# Reading a minibinder interface on glyoxal reductase

A phenylalanine on a strand of glyoxal reductase from Bacteroides fragilis offers its aromatic ring to a 66-residue minibinder. The binder has three helices and a short strand, and its third helix lies across that ring. All structures and binding outcomes here come from computer prediction, not from measurement.

Target sequence: MPQLGVGTSTLKETAAECVKHAIGLGYRLVDAAQGYDNEAEVWYGIKESGIGRSEVFIISKVSPDAVRSGKVRESLDRTIEASGGTYVDLMLIHWPVARKVKGRWRIMEKYVDVGKIRAIGVSNFNPHHVDELLAYARIKPVVNQIKIHPYMEHQEVVGNTFAKGIQVQ

Starting binder: SNHGYYSEKEAREDLELLLRMADKYEDKDPKQVGVIKRIAEKMKKTGEIDPLLLIAMIARLTYIIN

This is the structural model for those sequences.
């Protein structure tokens, strides 16, 4: 069976049980999103597993509605609270929203600066969306998570952040 | 830069680098680096590299180092 983090996109009433079970099987990555409307249940499952917060990697995603409305800070704060109240490991912009990305990216960069988000990235960005972002980003996205098909997901490593971050030391 | 999906070759190279760097920096946070090493070794042993999981472990180690 492929080594995979637990995806939460369809887990509503049973999310806590499924996440707890997956952690018991050795999974350490939780791939969530604000738009899945189950983040509180996901975090409860993590807590009930008894695993330390630092032993799990939590991904979440800012919804296109939050990006469009400018309610990004509120969205980020909700996810951070639902992830133990201190930080989330990786926050993605879930979908590109024309002409709205730069300002929201700046907000996410500030959350990285203060330690509330440890890494930032994007999802479903086309090459020109990524190129535009890279032209102004102070903190480069670590990933562009792409769903080509409902049952197929691909990743783009952006900026080769791994080599830069590790080899500088 | 040249856009493209994270290739199997790139992922294998990054996995080997992750293992070397995890060994080098284990003392920074033995518990968390220990988790990274176990996950990375499993991917190496099985030959089944989950790209998102690999990217996540790289991001975690990068945070620990910096």
């Amino acid at each position: 069976m492929p080594q995979l983090g637990v995806g939460t996109s369809t887990l509503k009433e049973t999310a806590a049980e499924c996440v707890k079970h997956a952690i018991g099987l050795g999974y350490r990555l939780v791939d969530a999103a604000q738009g899945y409307d189950n983040e509180a249940e996901v975090w409860y499952g993590i807590k009930e597993s008894g695993i330390g917060r630092s032993e799990v990697f939590i991904i979440s995603k800012v919804s296109p509605d939050a990006v469009r409305s400018g309610k990004v800070r509120e969205s980020l704060d909700r996810t951070i609270e639902a992830s133990g109240g201190t930080y989330v490991d990786l926050m993605l912009i879930h979908w590109p929203v024309a002409r709205k990305v730069k300002g929201r990216w700046r907000i996410m960069e500030k959350y990285v600066d203060v330690g509330k988000i440890r890494a930032i990235g994007v999802s479903n960005f086309n090459p020109h969306h990524v190129d535009e972002l890279l032209a102004y980003a102070r903190i480069k996205p670590v990933v562009n998570q792409i769903k080509i098909h409902p049952y197929m997901e691909h990743q783009e490593v952006v900026g080769n952040t791994f080599a830069k971050g590790i080899q500088v030391q | 830069s040249n856009h493209g999906y994270y290739s199997e070759k790139e992922a294998r190279e990054d996995l080997e680098l992750l293992l070397r760097m995890a060994d080098k920096y284990e003392d920074k946070d033995p518990k968390q680096v220990g988790v990274i090493k176990r996950i990375a070794e499993k991917m190496k042993k099985t030959g089944e590299i989950d790209p998102l999981l690999l990217i996540a472990m790289i991001a975690r180690l990068t945070y620990i180092i910096n």

Each design makes one change to the binder and is compared with the working design, the best so far, which is initially the starting binder.

## 1. Gln32→Ser

Gln32, in the binder's second helix, rests against the target's Ser54. Is Gln32→Ser a predicted gain, a loss or neither?

Result: A large loss. The binder can no longer be placed reliably, perhaps because serine is too short to reach the target.

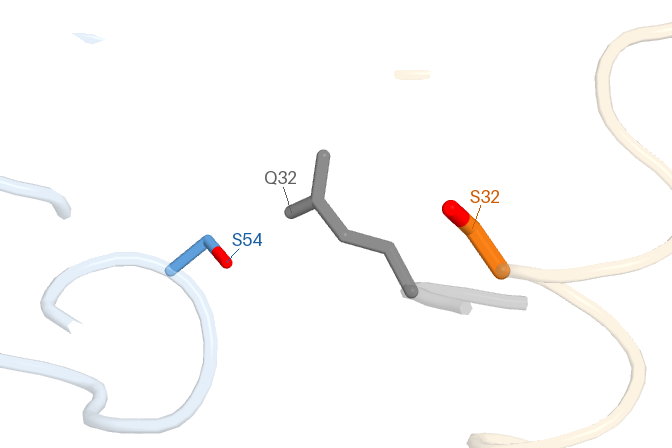
Gln32→Ser beside the target's Ser54, with the old side chain gray, the new one orange and target residues blue. The close-ups each come from a single predicted structure, whose polar contacts are dashed; some don't hold up in repeat predictions, and the text doesn't count them.

## 2. Tyr63→Arg

Tyr63, in the third helix, lies against the target's Arg118. If we introduce Tyr63→Arg, should we expect improvement?

Result: No, expect a steep decline. No dependable binding position emerges. The change probably replaces a favorable ring contact with repulsion between positive charges.

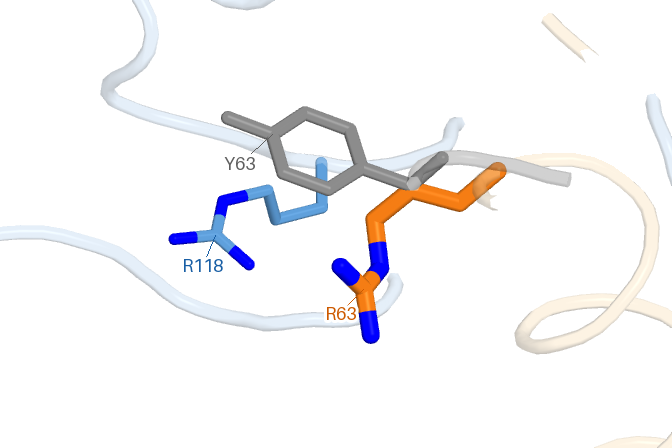
Tyr63→Arg beside the target's Arg118.

## 3. Arg60→Gln

Arg60, in the third helix, forms a salt bridge with the target's Asp89, hydrogen-bonds to the backbone of Ser54 and Val56, and touches Phe57. It also sits near the target's positive Arg53 and Arg118. Would Arg60→Gln be preferred over the working design?

Result: No, the working design is predicted to bind far better. The variant's placement is uncertain. Shorter, neutral glutamine cannot make the salt bridge, which likely outweighs any relief from nearby like charges.

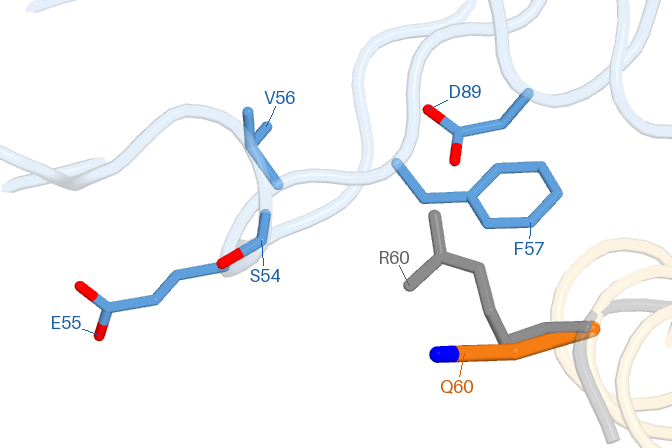
Arg60→Gln with the target's Ser54, Val56, Phe57 and Asp89.

## 4. Ile58→Asp

Ile58, in the third helix, meets the target's Phe162. Is Ile58→Asp worth ordering: should it bind better or worse?

Result: Much worse, by prediction, and no convincing complex forms. Burying a carboxylate against an aromatic ring probably costs hydration while sacrificing hydrophobic contact.

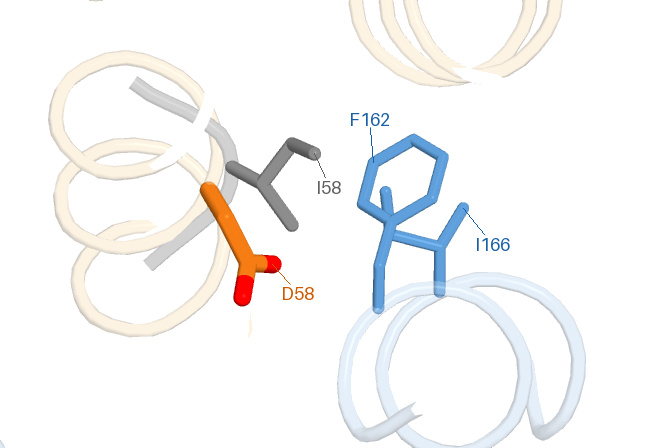
Ile58→Asp, laid onto the working design's pose, with the target's Phe162 and Ile166.

## 5. Ala59→Met

Ala59, in the third helix, touches the target's Phe57. Which prediction fits Ala59→Met: better, worse or tie?

Result: Far worse. Methionine touches the target's Phe57, Ala119 and Val142, but the binder shifts. Its His3 loses a hydrogen bond to the target's Glu156, and its Tyr6 and Ile55 lose their hold on Gln155. The extra bulk seems to lever the binder out of position.

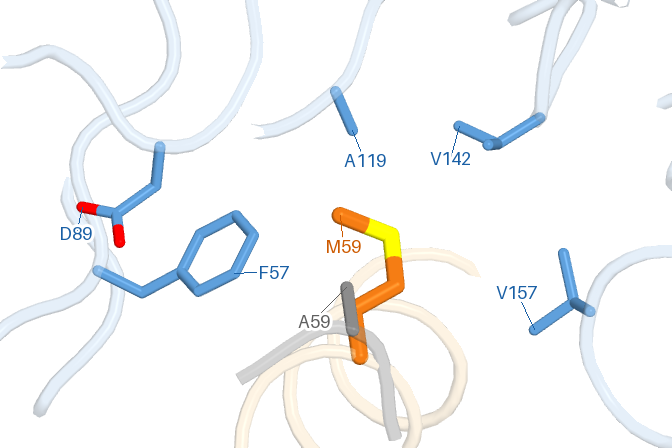
Ala59→Met with the target's Phe57, Ala119 and Val142.

## 6. Gln32→Glu

Gln32 sits in the second helix against the target's Ser54. Is Gln32→Glu a predicted gain, a loss or neither?

Result: Neither, so the working design stays. Glutamate only grazes the target's Ser54 and Tyr87, and the binder shifts. Its Val35 gains contact with the target's Ser54 and Phe57, and its Arg38 pairs with Glu55, while its His3 and Tyr5 lose contacts. Given the serine result, length may matter more here than charge.

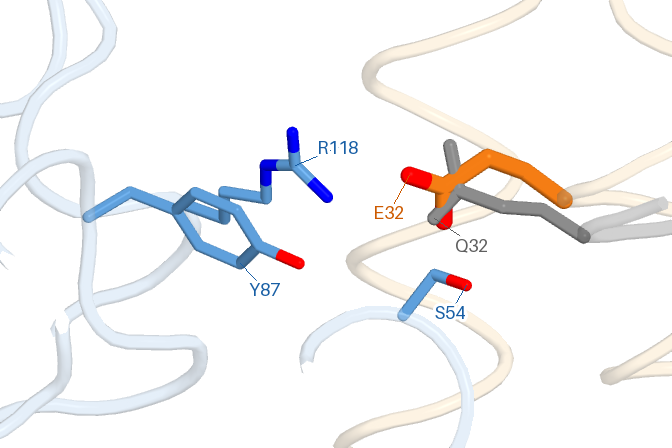
Gln32→Glu with the target's Ser54, Tyr87 and Arg118.

## 7. Arg60→Tyr

Arg60 links the third helix to the target's Asp89, Phe57 and the backbone of Ser54 and Val56. With Arg60→Tyr, should we expect improvement?

Result: No, expect a sharp decline. The binder finds no trustworthy position. A ring might suit the target's Phe57, but it presumably cannot replace arginine's charge and spread of hydrogen bonds.

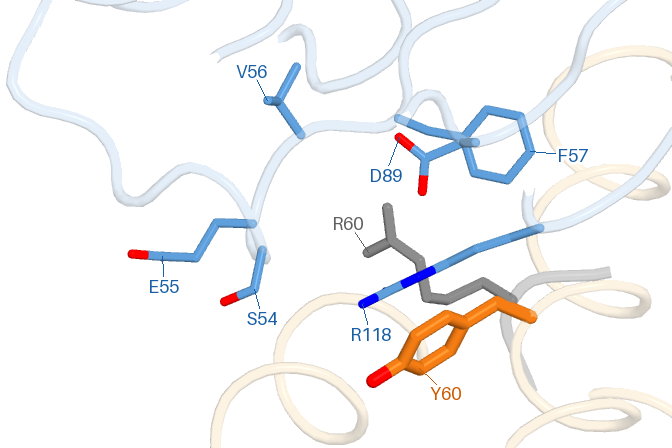
Arg60→Tyr, laid onto the working design's pose, with the target's Ser54, Val56, Phe57 and Asp89.

## 8. Glu48→Pro

Glu48 lies in a binder loop and makes no lasting contact with the target. Would Glu48→Pro be preferred over the working design?

Result: No, the working design is predicted to bind much better. The variant's position is unresolved, and contacts do not explain why. Proline's rigid backbone may distort the loop leading into the third helix.

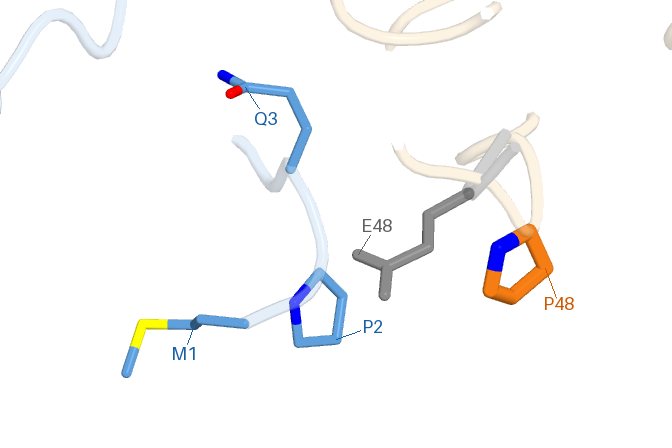
Glu48→Pro, laid onto the working design's pose, with the target's Met1, Pro2 and Gln3.

## 9. Lys31→Tyr

Lys31, in the second helix, touches the target's Glu55 and forms a salt bridge with it. Would a Lys31→Tyr variant be expected to bind better or worse?

Result: Predicted binding drops sharply, and the binder has no well-defined placement. The cause is unclear, though a bulky ring may fit poorly at this polar patch.

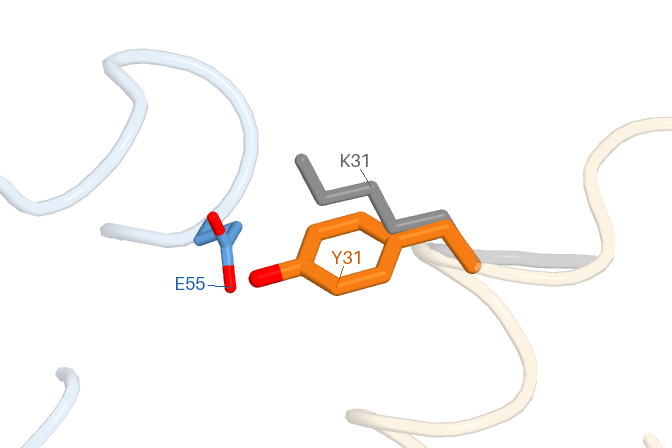
Lys31→Tyr, laid onto the working design's pose, with the target's Glu55.

## 10. Lys31→Glu

Lys31 pairs with the target's Glu55 from the second helix. Which prediction fits Lys31→Glu: better, worse or tie?

Result: Better, and Glu31 enters the working design. It hydrogen-bonds to the target's Ser54. The binder's Arg38 takes over the salt bridge to Glu55, and its Val35 gains contact with the target's Ser54 and Phe57. Lysine's salt bridge is evidently replaceable, and the helix may now sit more comfortably. The same Val35 and Arg38 contacts appeared in design 6 without a net gain, however, so they may be only part of the explanation.

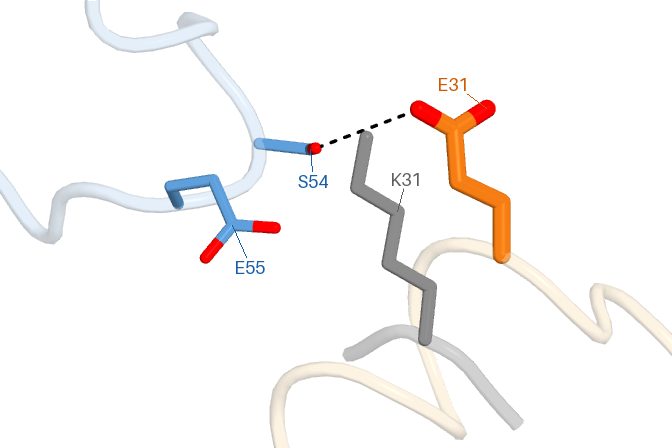
Lys31→Glu with the target's Ser54 and Glu55.

## 11. Thr62→Arg

Thr62, in the third helix, contacts the target's Phe162. Is Thr62→Arg a predicted gain, a loss or neither?

Result: A gain, and Arg62 joins Glu31 in the working design. Arginine lies along the target's Phe162 and Ile166 and hydrogen-bonds to the Phe162 backbone. The binder's Asp14, Leu17 and Met21 gain contacts with the target's Ala163, Ile166 and Gln167, respectively, while its Asp50 leaves Met1. Arginine probably suits this spot because its long stem covers nonpolar surface while its tip reaches the backbone.

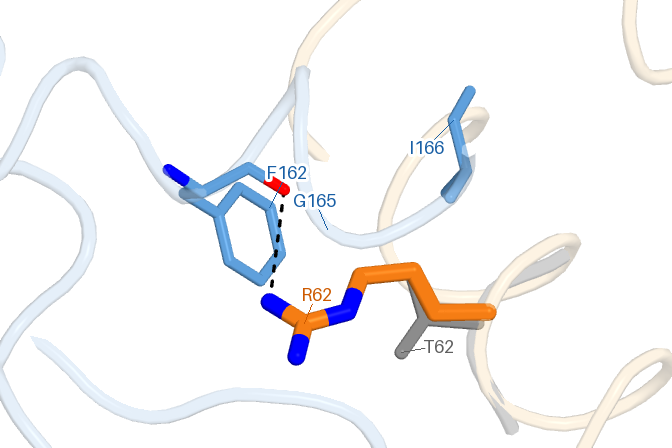
Thr62→Arg with the target's Phe162, Gly165 and Ile166.

## 12. Glu10→Asn

Glu10, in the first helix, only brushes the target's Asn160. If we introduce Glu10→Asn, should we expect improvement?

Result: No, expect no meaningful difference, and Glu10 stays. Asparagine makes the same faint contact. The binder's Tyr6 and Leu52 pick up contacts without a net benefit. This position seems too peripheral for its charge to matter much.

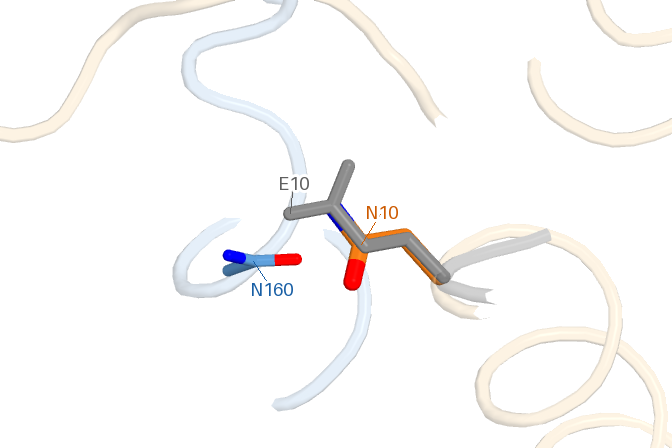
Glu10→Asn beside the target's Asn160.

## 13. Ala56→Arg

Ala56, in the third helix, sits against the target's Phe57. Would Ala56→Arg be preferred over the working design?

Result: No, the working design is predicted to bind far better. The variant cannot be positioned with any certainty. There is probably no room for a long, charged side chain where the helix approaches the target so closely.

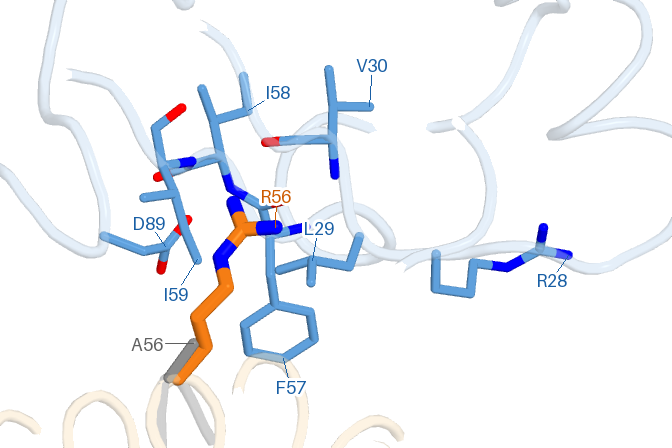
Ala56→Arg, laid onto the working design's pose, with the target's Arg28, Leu29, Phe57 and Ile59.

## 14. Val35→Asn

Val35, in the second helix, now rests against the target's Ser54 and Glu55. Before ordering Val35→Asn, should we expect better or worse binding?

Result: Much worse predicted binding. Asparagine keeps only a glancing contact with Glu55, and the binder's Arg38 loses its salt bridge to that residue. Valine's compact nonpolar shape may seat the helix so that this bridge can form.

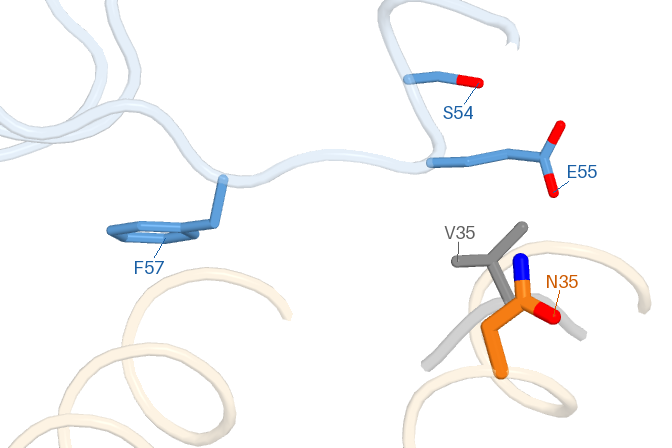
Val35→Asn with the target's Ser54, Glu55 and Phe57.

## 15. Leu53→Asp

Leu53, in the third helix, nestles against the target's Leu29 and Phe57. Which prediction fits Leu53→Asp: better, worse or tie?

Result: Far worse, with no credible binding arrangement. As at binder position 58, a short, charged side chain is likely a poor match for a hydrophobic surface.

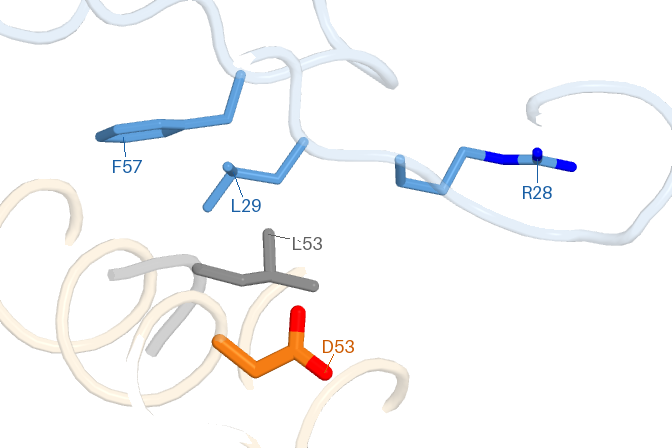
Leu53→Asp with the target's Arg28, Leu29 and Phe57.

## 16. Arg60→Leu

Arg60 retains its contacts with the target's Ser54, Val56, Phe57 and Asp89, still lies near Arg53, and now hydrogen-bonds to Tyr87 too. Is Arg60→Leu a predicted gain, a loss or neither?

Result: A large loss. Leucine touches the target's Arg118 but makes none of arginine's polar bonds. The binder's Ile39 and Leu53 also lose contact with Phe57. New hydrophobic contacts from its Leu52 and Ile55 apparently cannot compensate.

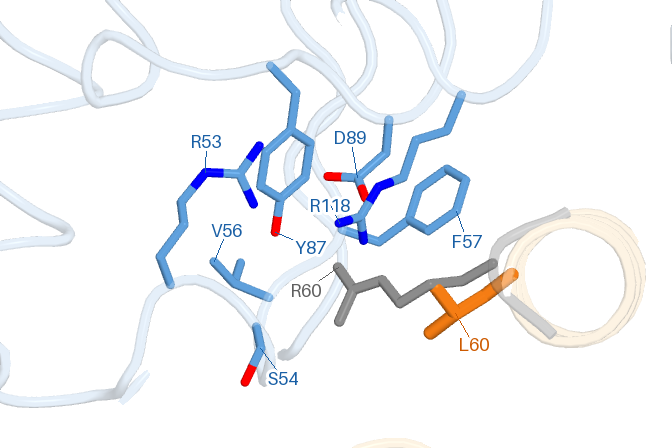
Arg60→Leu with the target's Phe57, Tyr87, Asp89 and Arg118.

## 17. Arg60→Asp

Arg60 pairs with the target's Asp89 and hydrogen-bonds to Ser54, Val56 and Tyr87, amid the positive Arg53 and Arg118. With Arg60→Asp, should we expect improvement?

Result: No, expect a large decline. Aspartate forms a salt bridge with the target's Arg118 and touches Phe57, but it sits beside the like-charged Asp89 and loses arginine's hydrogen bonds. Together with glutamine, tyrosine and leucine, this suggests that the pocket needs arginine's combination of reach, positive charge and hydrogen-bond donors.

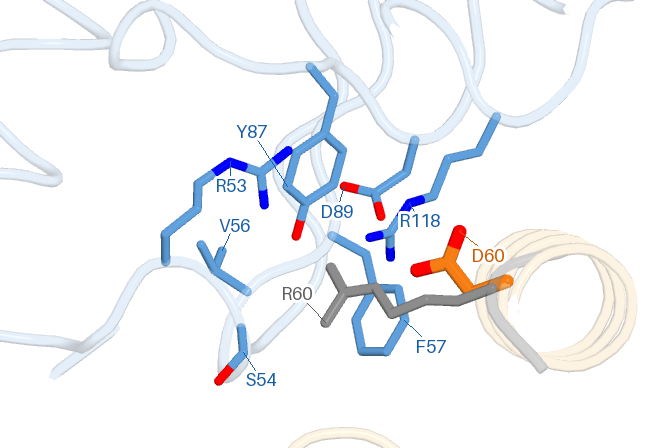
Arg60→Asp with the target's Phe57, Asp89 and Arg118.

## 18. Leu61→Phe

Leu61, in the third helix, just skims the target's Ile166. Would Leu61→Phe be preferred over the working design?

Result: No, neither is predicted to bind better, so Leu61 stays. Phenylalanine makes no persistent target contact, and a few contacts elsewhere come and go. This position probably faces too far from the target for a larger side chain to help.

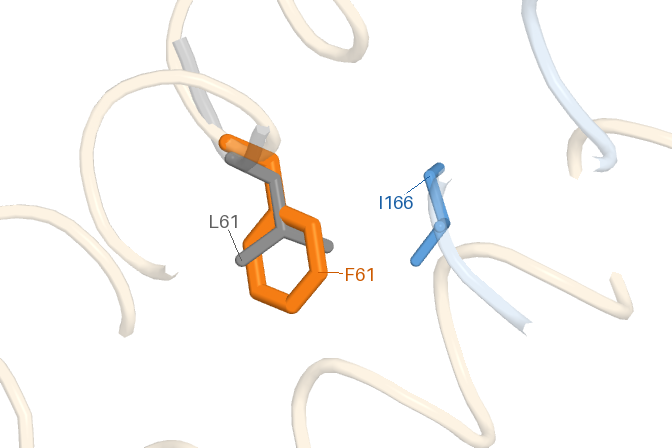
Leu61→Phe near the target's Ile166.

## What the predictions favor

The best design overall carries Lys31→Glu and Thr62→Arg. It is predicted to bind far better than the starting binder, and its interface is modelled with confidence.

Final binder: SNHGYYSEKEAREDLELLLRMADKYEDKDPEQVGVIKRIAEKMKKTGEIDPLLLIAMIARLRYIIN

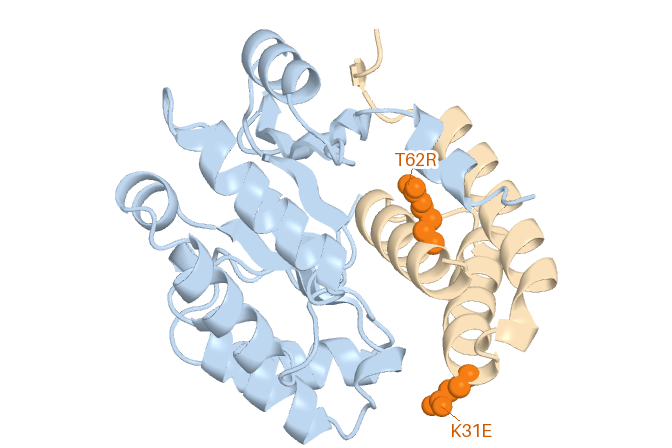
The final complex, with the target pale blue, the binder pale orange and the side chains that differ from the start as orange spheres.

The predictions favor a close hydrophobic fit between the binder's third helix and the target's Leu29, Phe57 and Phe162. This calls for nonpolar side chains at binder positions 53 and 58 and small ones at 56 and 59. Arg60 appears to anchor the helix through the target's Asp89 and nearby backbone. Arg62 covers the target's Phe162 and Ile166 while bonding to backbone, and Tyr63 supplies a ring against the target's Arg118.

Along the target's Ser54 and Glu55, the predictions favor a long polar residue at binder position 32, nonpolar Val35, and Arg38 as the salt-bridge partner. Glutamate is preferred at 31, although its hydrogen bond to Ser54 does not persist in the final model. The binder's Gly4 and Tyr6 also pair with the target's backbone at Val157 and Gln155, though neither was changed. Binder positions 10 and 61 tolerate the changes tried.

The predictions argue against replacing Arg60, crowding the alanines, putting aspartate on the hydrophobic face or pointing arginine at the target's Arg118. They also disfavor tyrosine at binder position 31, serine at 32, asparagine at 35 and proline in the loop at 48.